Substitutions in a minibinder against a putative pterin-4-alpha-carbinolamine dehydratase

The target, a putative pterin-4-alpha-carbinolamine dehydratase from Chloroflexota: MQDLAQMRCVPCRGGEPALSDAEISNLLSQLPGWQIVEVDGIKRIEKTFHFDNFAHALAFTNAVGALAEEQDHHPQLVTEWGQVKVAFWTHAVGGLHQNDFIMAAKTEAAFAQAEGRKTS

The starting 72-residue binder: HIKRYKMIIRFKKKKGSPVIIIINIEQDGKRFKVRVDFFRESGDYQTIEVIGNEKDIKVFLRLFKEFVKKNL

A model of the two together, with the target as the first chain:
């Protein structure tokens, strides 16, 4: 059984149900530091990553963007000096899908290789 | 005295569906916020928001141009 970071996002065209709370809880337990946030009735997962300067935060932003293009599943990214907030949700299902957790795991893998990392 | 600038770019990808990119820049004194929204035919909506000073935003915009060339 492969971990989430090794999985590949699959196309999602609607008609699929959003993940149940139990499914979300199980997947989220594999991703320490990620939190559920609800915006306009739509659940998303998000985490803020910390860096020692703006340039390293921006490089990480770019790395996550490239992952999103490879997997065709895209985040919201908010970059400031020394931090990047990453959020995932799936519009087609109006909430959370397994792809969101796959991308979160890949984002963690990208962070593990990032320069200038800080633990908050 | 917040200043606002908007730019709309219709980008045809090398592969796949076109992407509409909307760039909004807000300036509040020395603080800038650049919000880039991507609209895709799949319905996949994406936002990149960068908050910083003028130098930070200039660096972002240069890298964003390169990101688009390499990935879109």

Every structure and binding outcome described here was computed, not measured.

The site combined a strand (Gln76 to Glu80), the preceding loop carrying His74, and a helical face running from Phe54 to Glu69. The binder's fourth strand paired with the target strand, while its helix lay against the helical face. Each mutant was built on and compared with the reference, the best binder so far.

The first mutant was Gly43Ser/Phe60Ala. Gly43, in the fourth strand, had grazed target His91, and Phe60, in the helix, had rested on target Leu58. Predicted affinity fell. No reliable pose emerged, so lost hydrophobic cover on Leu58 is only a possible cause.

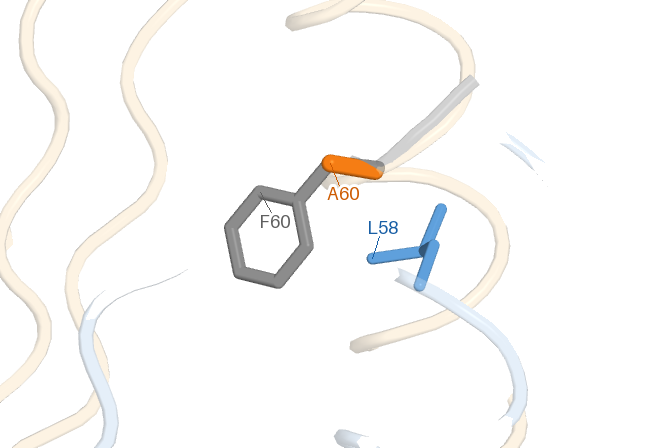
Phe60Ala beside target Leu58, with the old side chain gray, the new one orange and the target blue. Each close-up shows one of several predicted models, with close polar atoms joined by dashes; the text counts only contacts that most of the models share.

Gly43Thr/Gln46Gly changed the same glycine and removed a side chain lying against target His74. This mutant was far less likely to bind, by the model, and could not be placed with confidence. Glycine may have loosened the pairing strand, or position 43 may have little room.

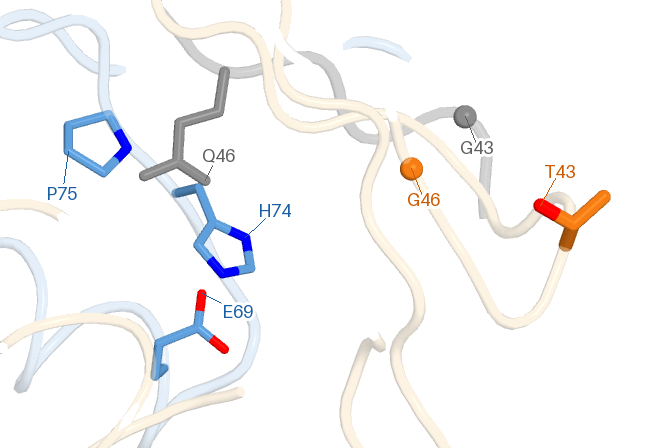
Gly43Thr/Gln46Gly laid onto the earlier pose, with target Glu69, His74 and Pro75.

Gln46Thr/Glu49Gln replaced that glutamine along with Glu49, which touched target Val78 and paired through its backbone with target Leu77 and Thr79. Predicted affinity dropped sharply, leaving no dependable structure to explain why.

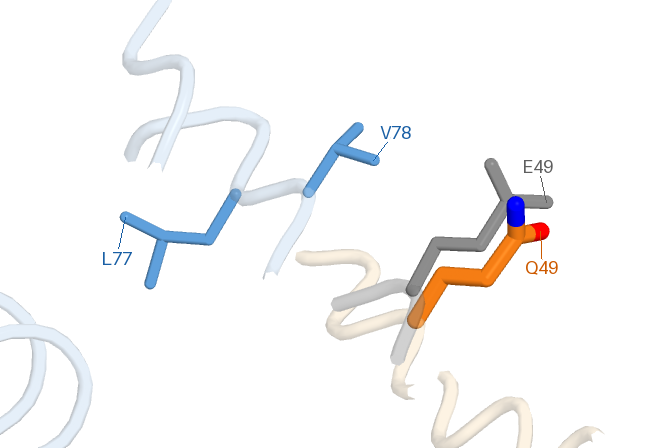
Glu49Gln with target Leu77 and Val78.

Glu49Ile changed only the residue over target Val78. It was expected to enhance affinity greatly and became the reference. Ile49 kept the same partners, while binder Asp44 and Thr47 gained hydrogen bonds to the backbones of target His74 and Pro75, respectively. A beta-branched hydrophobic residue probably suited the neighboring valine and steadied the strand, extending the pairing.

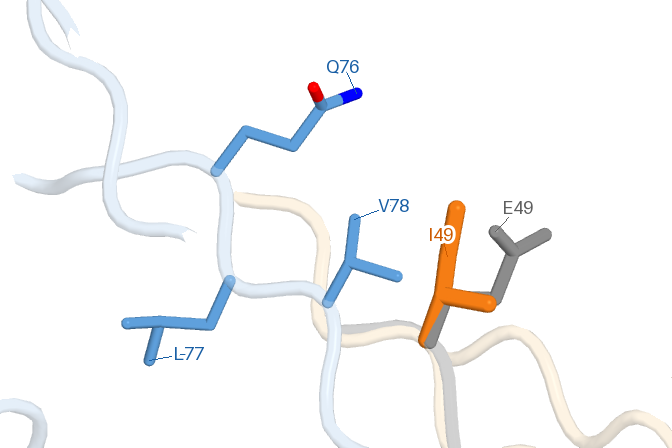
Glu49Ile with target Gln76, Leu77 and Val78.

Arg40Gln/Ile49Leu exchanged that isoleucine and the third-strand arginine, which formed a salt bridge with target Glu69 and a hydrogen bond with target His74. The pair was predicted to destabilize the complex severely. The pose was uncertain, and loss of either the charge or the beta branch could have been responsible.

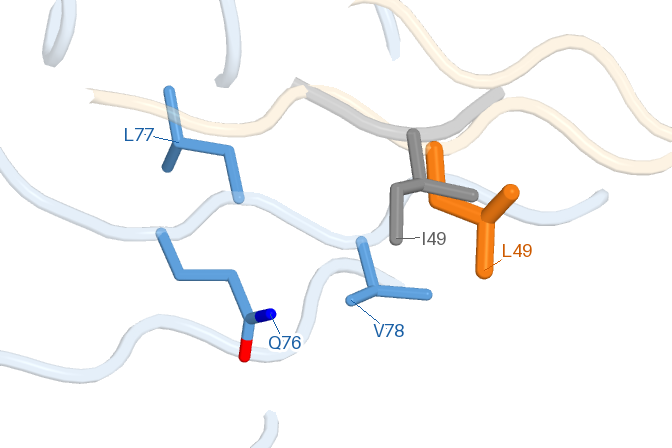
Ile49Leu with target Gln76, Leu77 and Val78.

Gln46Phe put an aromatic ring where glutamine had met target His74. Predicted affinity rose, and the substitution was kept. Phe46 reached target Gly65, Pro75 and Leu77 as well as His74, and binder Thr47 settled against target Gln76. The ring apparently filled a hollow between the target's helix and strand, where glycine leaves space.

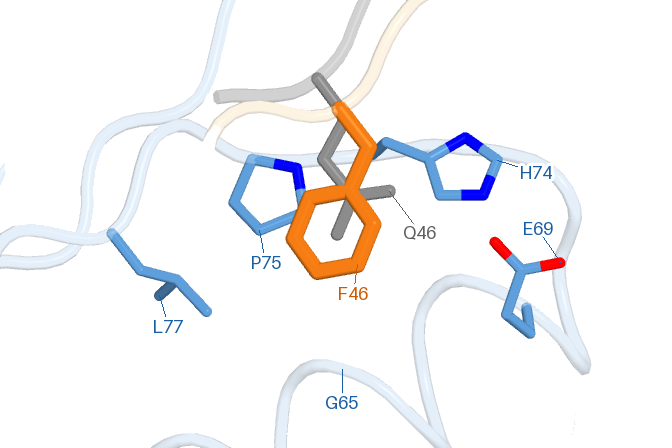
Gln46Phe among target Gly65, Glu69, His74, Pro75 and Leu77.

Arg40Tyr/Val59Leu replaced the arginine paired with target Glu69 and a helix valine that scarcely reached target Leu58. The mutant was predicted to stabilize the complex and became the reference. Tyr40 lay against and hydrogen-bonded to target Glu69 and His74, Leu59 covered target Phe54, Ala55 and Leu58, and binder Tyr45 met target Trp89. Either substitution could explain the gain, but a salt bridge from position 40 was evidently dispensable.

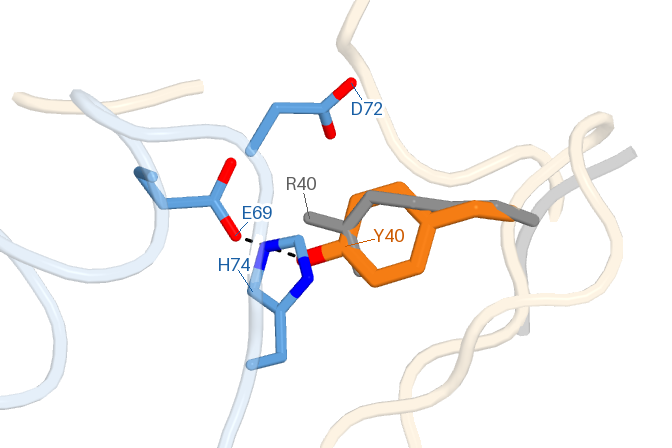
Arg40Tyr with target Glu69, Asp72 and His74.

Leu63Ala shortened another helix residue resting on target Leu58. Predicted affinity was essentially unchanged, and the reference stood. Alanine still touched Leu58, suggesting that the extra bulk had added little.

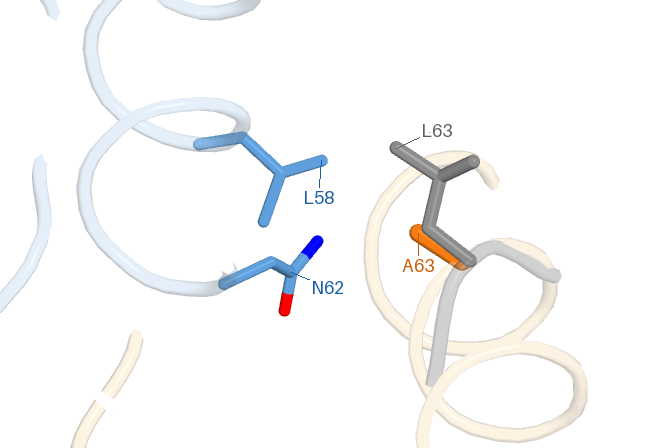
Leu63Ala with target Leu58 and Asn62.

Ile51Ser/Phe67Asn made two positions polar. Ile51 had contacted target Glu80 and paired with target Thr79, while Phe67 had covered Gly65 and Ala66 on the target helix. The mutant was expected to reduce affinity greatly. Ser51 kept only the backbone pairing, Asn67 merely brushed target Asn62, and binder Tyr40 and Asn71 lost packing against that helix. Removing the ring may have unseated the binder helix, though this was not tested alone.

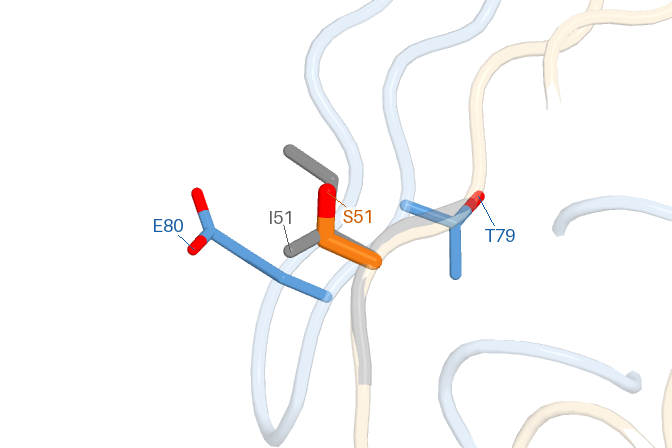
Ile51Ser with target Thr79 and Glu80.

Phe11Ala trimmed a first-strand residue that had no consistent contact with the target. By the model, binding was about as likely as before. Alanine also stayed clear of the interface and was not kept.

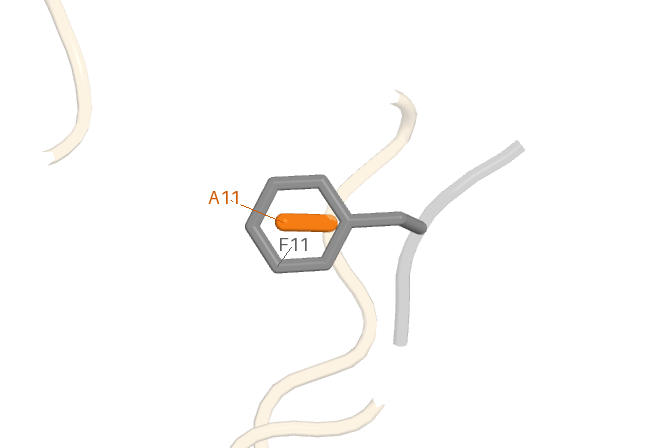
Phe11Ala, with no target residue near enough to draw.

Thr47Leu/Ile49Phe altered the middle of the pairing strand, where the old side chains met target Gln76 and Val78. Predicted affinity fell steeply, and no convincing pose remained. Both substitutions traded beta branching for bulk, which may have disturbed the pairing.

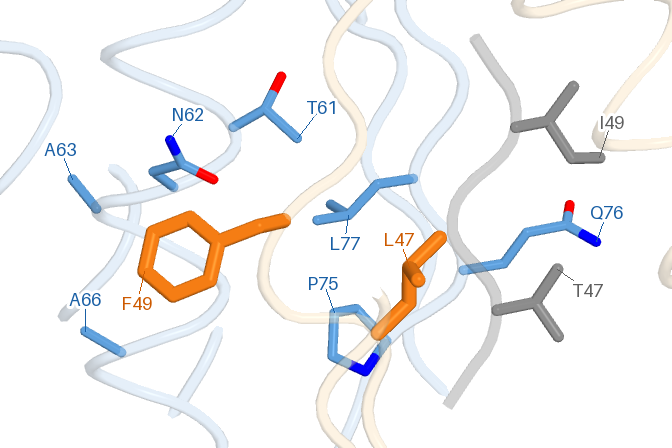
Thr47Leu/Ile49Phe laid onto the earlier pose, with target residues including Pro75, Gln76 and Leu77.

Tyr45Asn/Asn71Phe replaced a strand tyrosine against target Trp89 and His91 and a helix asparagine against target Ala66 and Glu69. Predicted affinity held level, and neither was adopted. Asn45 hydrogen-bonded to His91 and binder Asp44 to the target His74 backbone, but Phe71 hardly reached Glu69, and binder Phe67 shifted from target Gly65 and Ala66 to Glu69. Gains and losses may have cancelled.

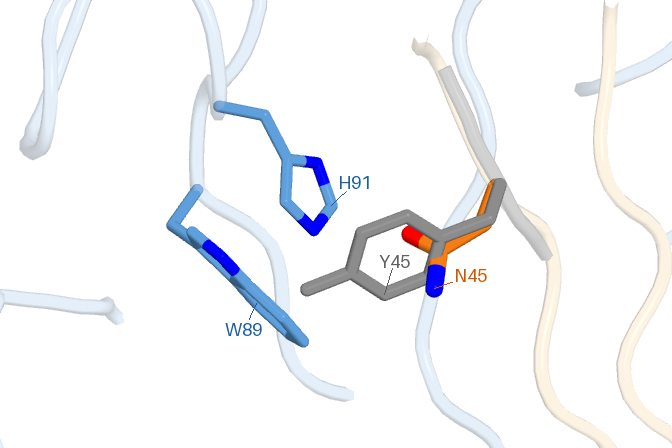
Tyr45Asn with target Trp89 and His91.

Tyr45Ile/Leu63Glu changed the same tyrosine and the leucine on target Leu58. The pair was expected to enhance affinity and was carried forward. Ile45 retained target His91, Glu63 retained Leu58 and added a hydrogen bond to target Asn62, and binder Asp44 bonded to the target His74 backbone. Glutamate's polar tip, isoleucine's preference for strands, or both may have helped.

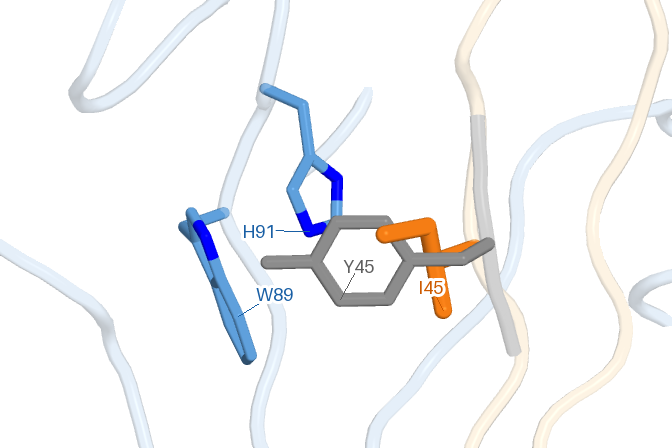
Tyr45Ile with target Trp89 and His91.

Phe11Leu revisited the first-strand position outside the interface. Predicted affinity barely moved, and phenylalanine stayed. Leucine, like alanine, found no lasting partner on the target.

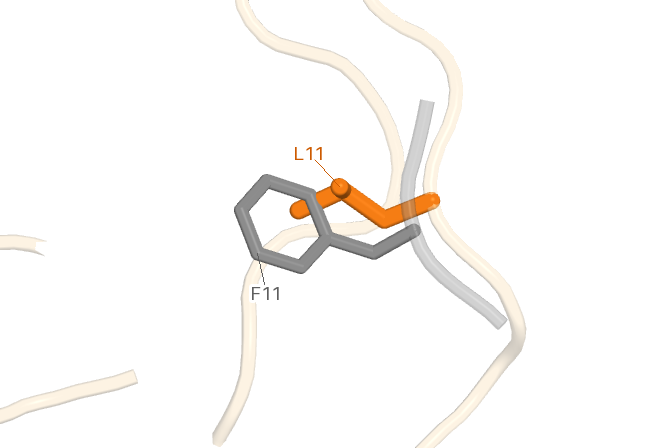
Phe11Leu, with no target residue close enough to show.

Lys13Arg/Phe38Ile changed a loop residue and a third-strand residue, neither in steady contact with the target. This mutant was more likely to bind, by the model, and became the reference. Arg13 formed a salt bridge with target Glu69, Ile38 remained off the interface, and binder Leu59 lost touch with target Ala55. The new charge pair is a plausible cause, although Ile38 could have acted through the binder's fold.

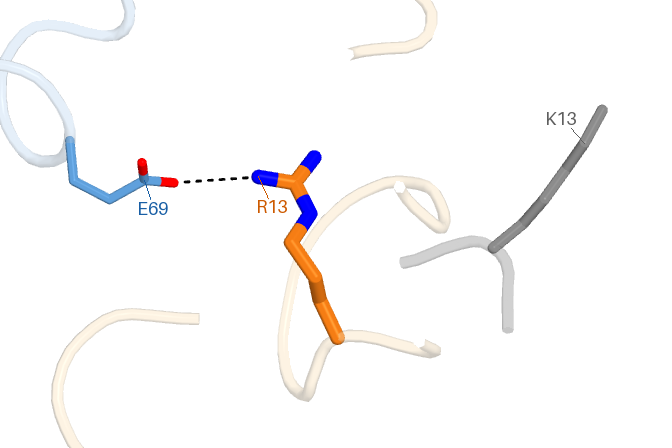
Lys13Arg with target Glu69, the old binder laid onto the new pose.

Ile45Val/Asn71Met varied the residues facing target His91 and target Ala66 and Glu69, respectively. The predicted stability of the complex was similar, so the reference stood. Both new side chains kept those partners, although binder Phe67 lost Ala66. The two positions seemed tolerant.

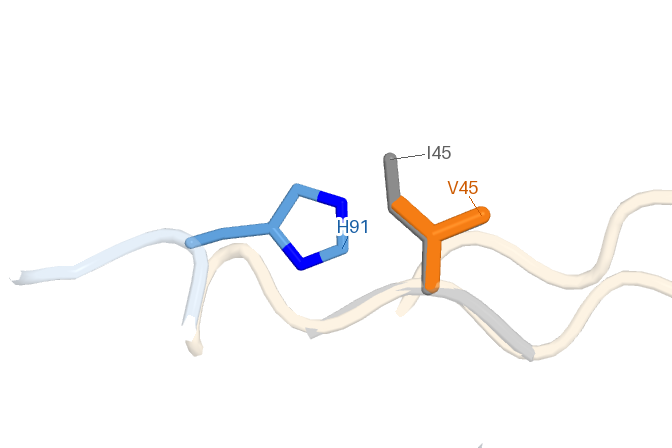
Ile45Val with target His91.

Ile51Asn replaced a residue that by then held only its backbone pairing with target Thr79. It left predicted affinity about the same and was not kept. The pairing survived, hinting that the earlier Ile51Ser/Phe67Asn loss owed more to position 67.

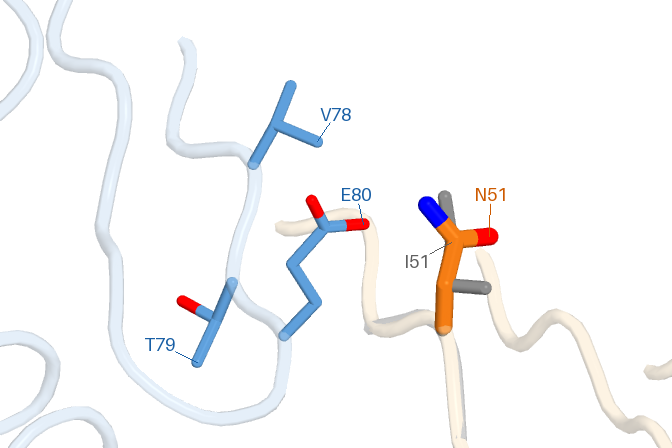
Ile51Asn with target Val78, Thr79 and Glu80.

Leu59Tyr enlarged the helix residue on target Phe54 and Leu58. No appreciable change in affinity was predicted, and leucine stayed. Tyrosine also reached target Ala55, so the patch apparently accommodated a ring without rewarding it.

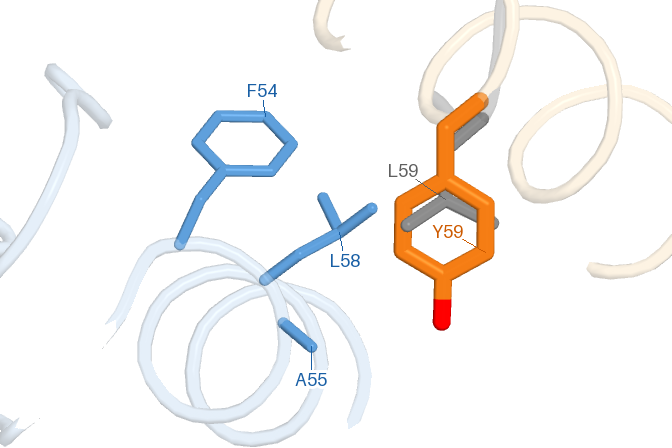
Leu59Tyr with target Phe54, Ala55 and Leu58.

The best design carried Lys13Arg/Phe38Ile/Arg40Tyr/Tyr45Ile/Gln46Phe/Glu49Ile/Val59Leu/Leu63Glu. Its interface was modelled with confidence, and its predicted affinity was far above that of the start.

Its sequence: HIKRYKMIIRFKRKKGSPVIIIINIEQDGKRFKVRVDIFYESGDIFTIIVIGNEKDIKLFLREFKEFVKKNL

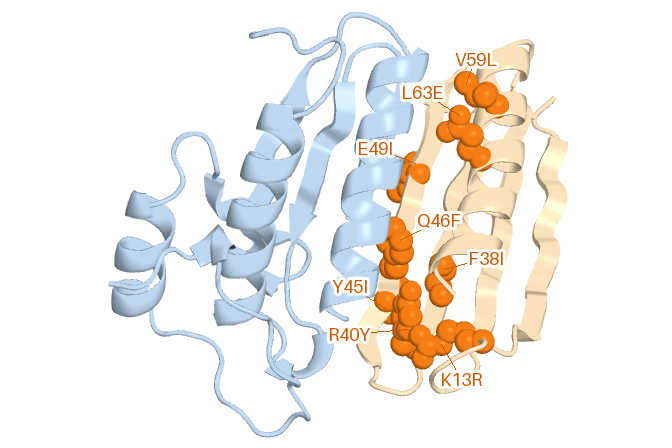
The final complex, with the target pale blue, the binder pale orange and side chains that differ from the start as orange spheres.

The predictions favor a binder strand that pairs with the target from Pro75 to Thr79, carrying isoleucine at 49 over target Val78 and phenylalanine at 46 between the target's helix and strand. Those two gains were isolated by single substitutions. With less certainty, because they came from paired changes, the predictions favor binder Tyr40 and Arg13 around target Glu69, hydrophobic residues at 59 and 60 on target Leu58, a hydrogen-bonding side chain at 63 for target Asn62, and a ring at 67 over target Gly65 and Ala66. Binder positions 11, 45, 51 and 71 allowed some variety. The changes to avoid, all seen only in pairs, are stripping the rings from 60 or 67, shrinking residue 46, enlarging Gly43, and giving up beta branching at 47 and 49.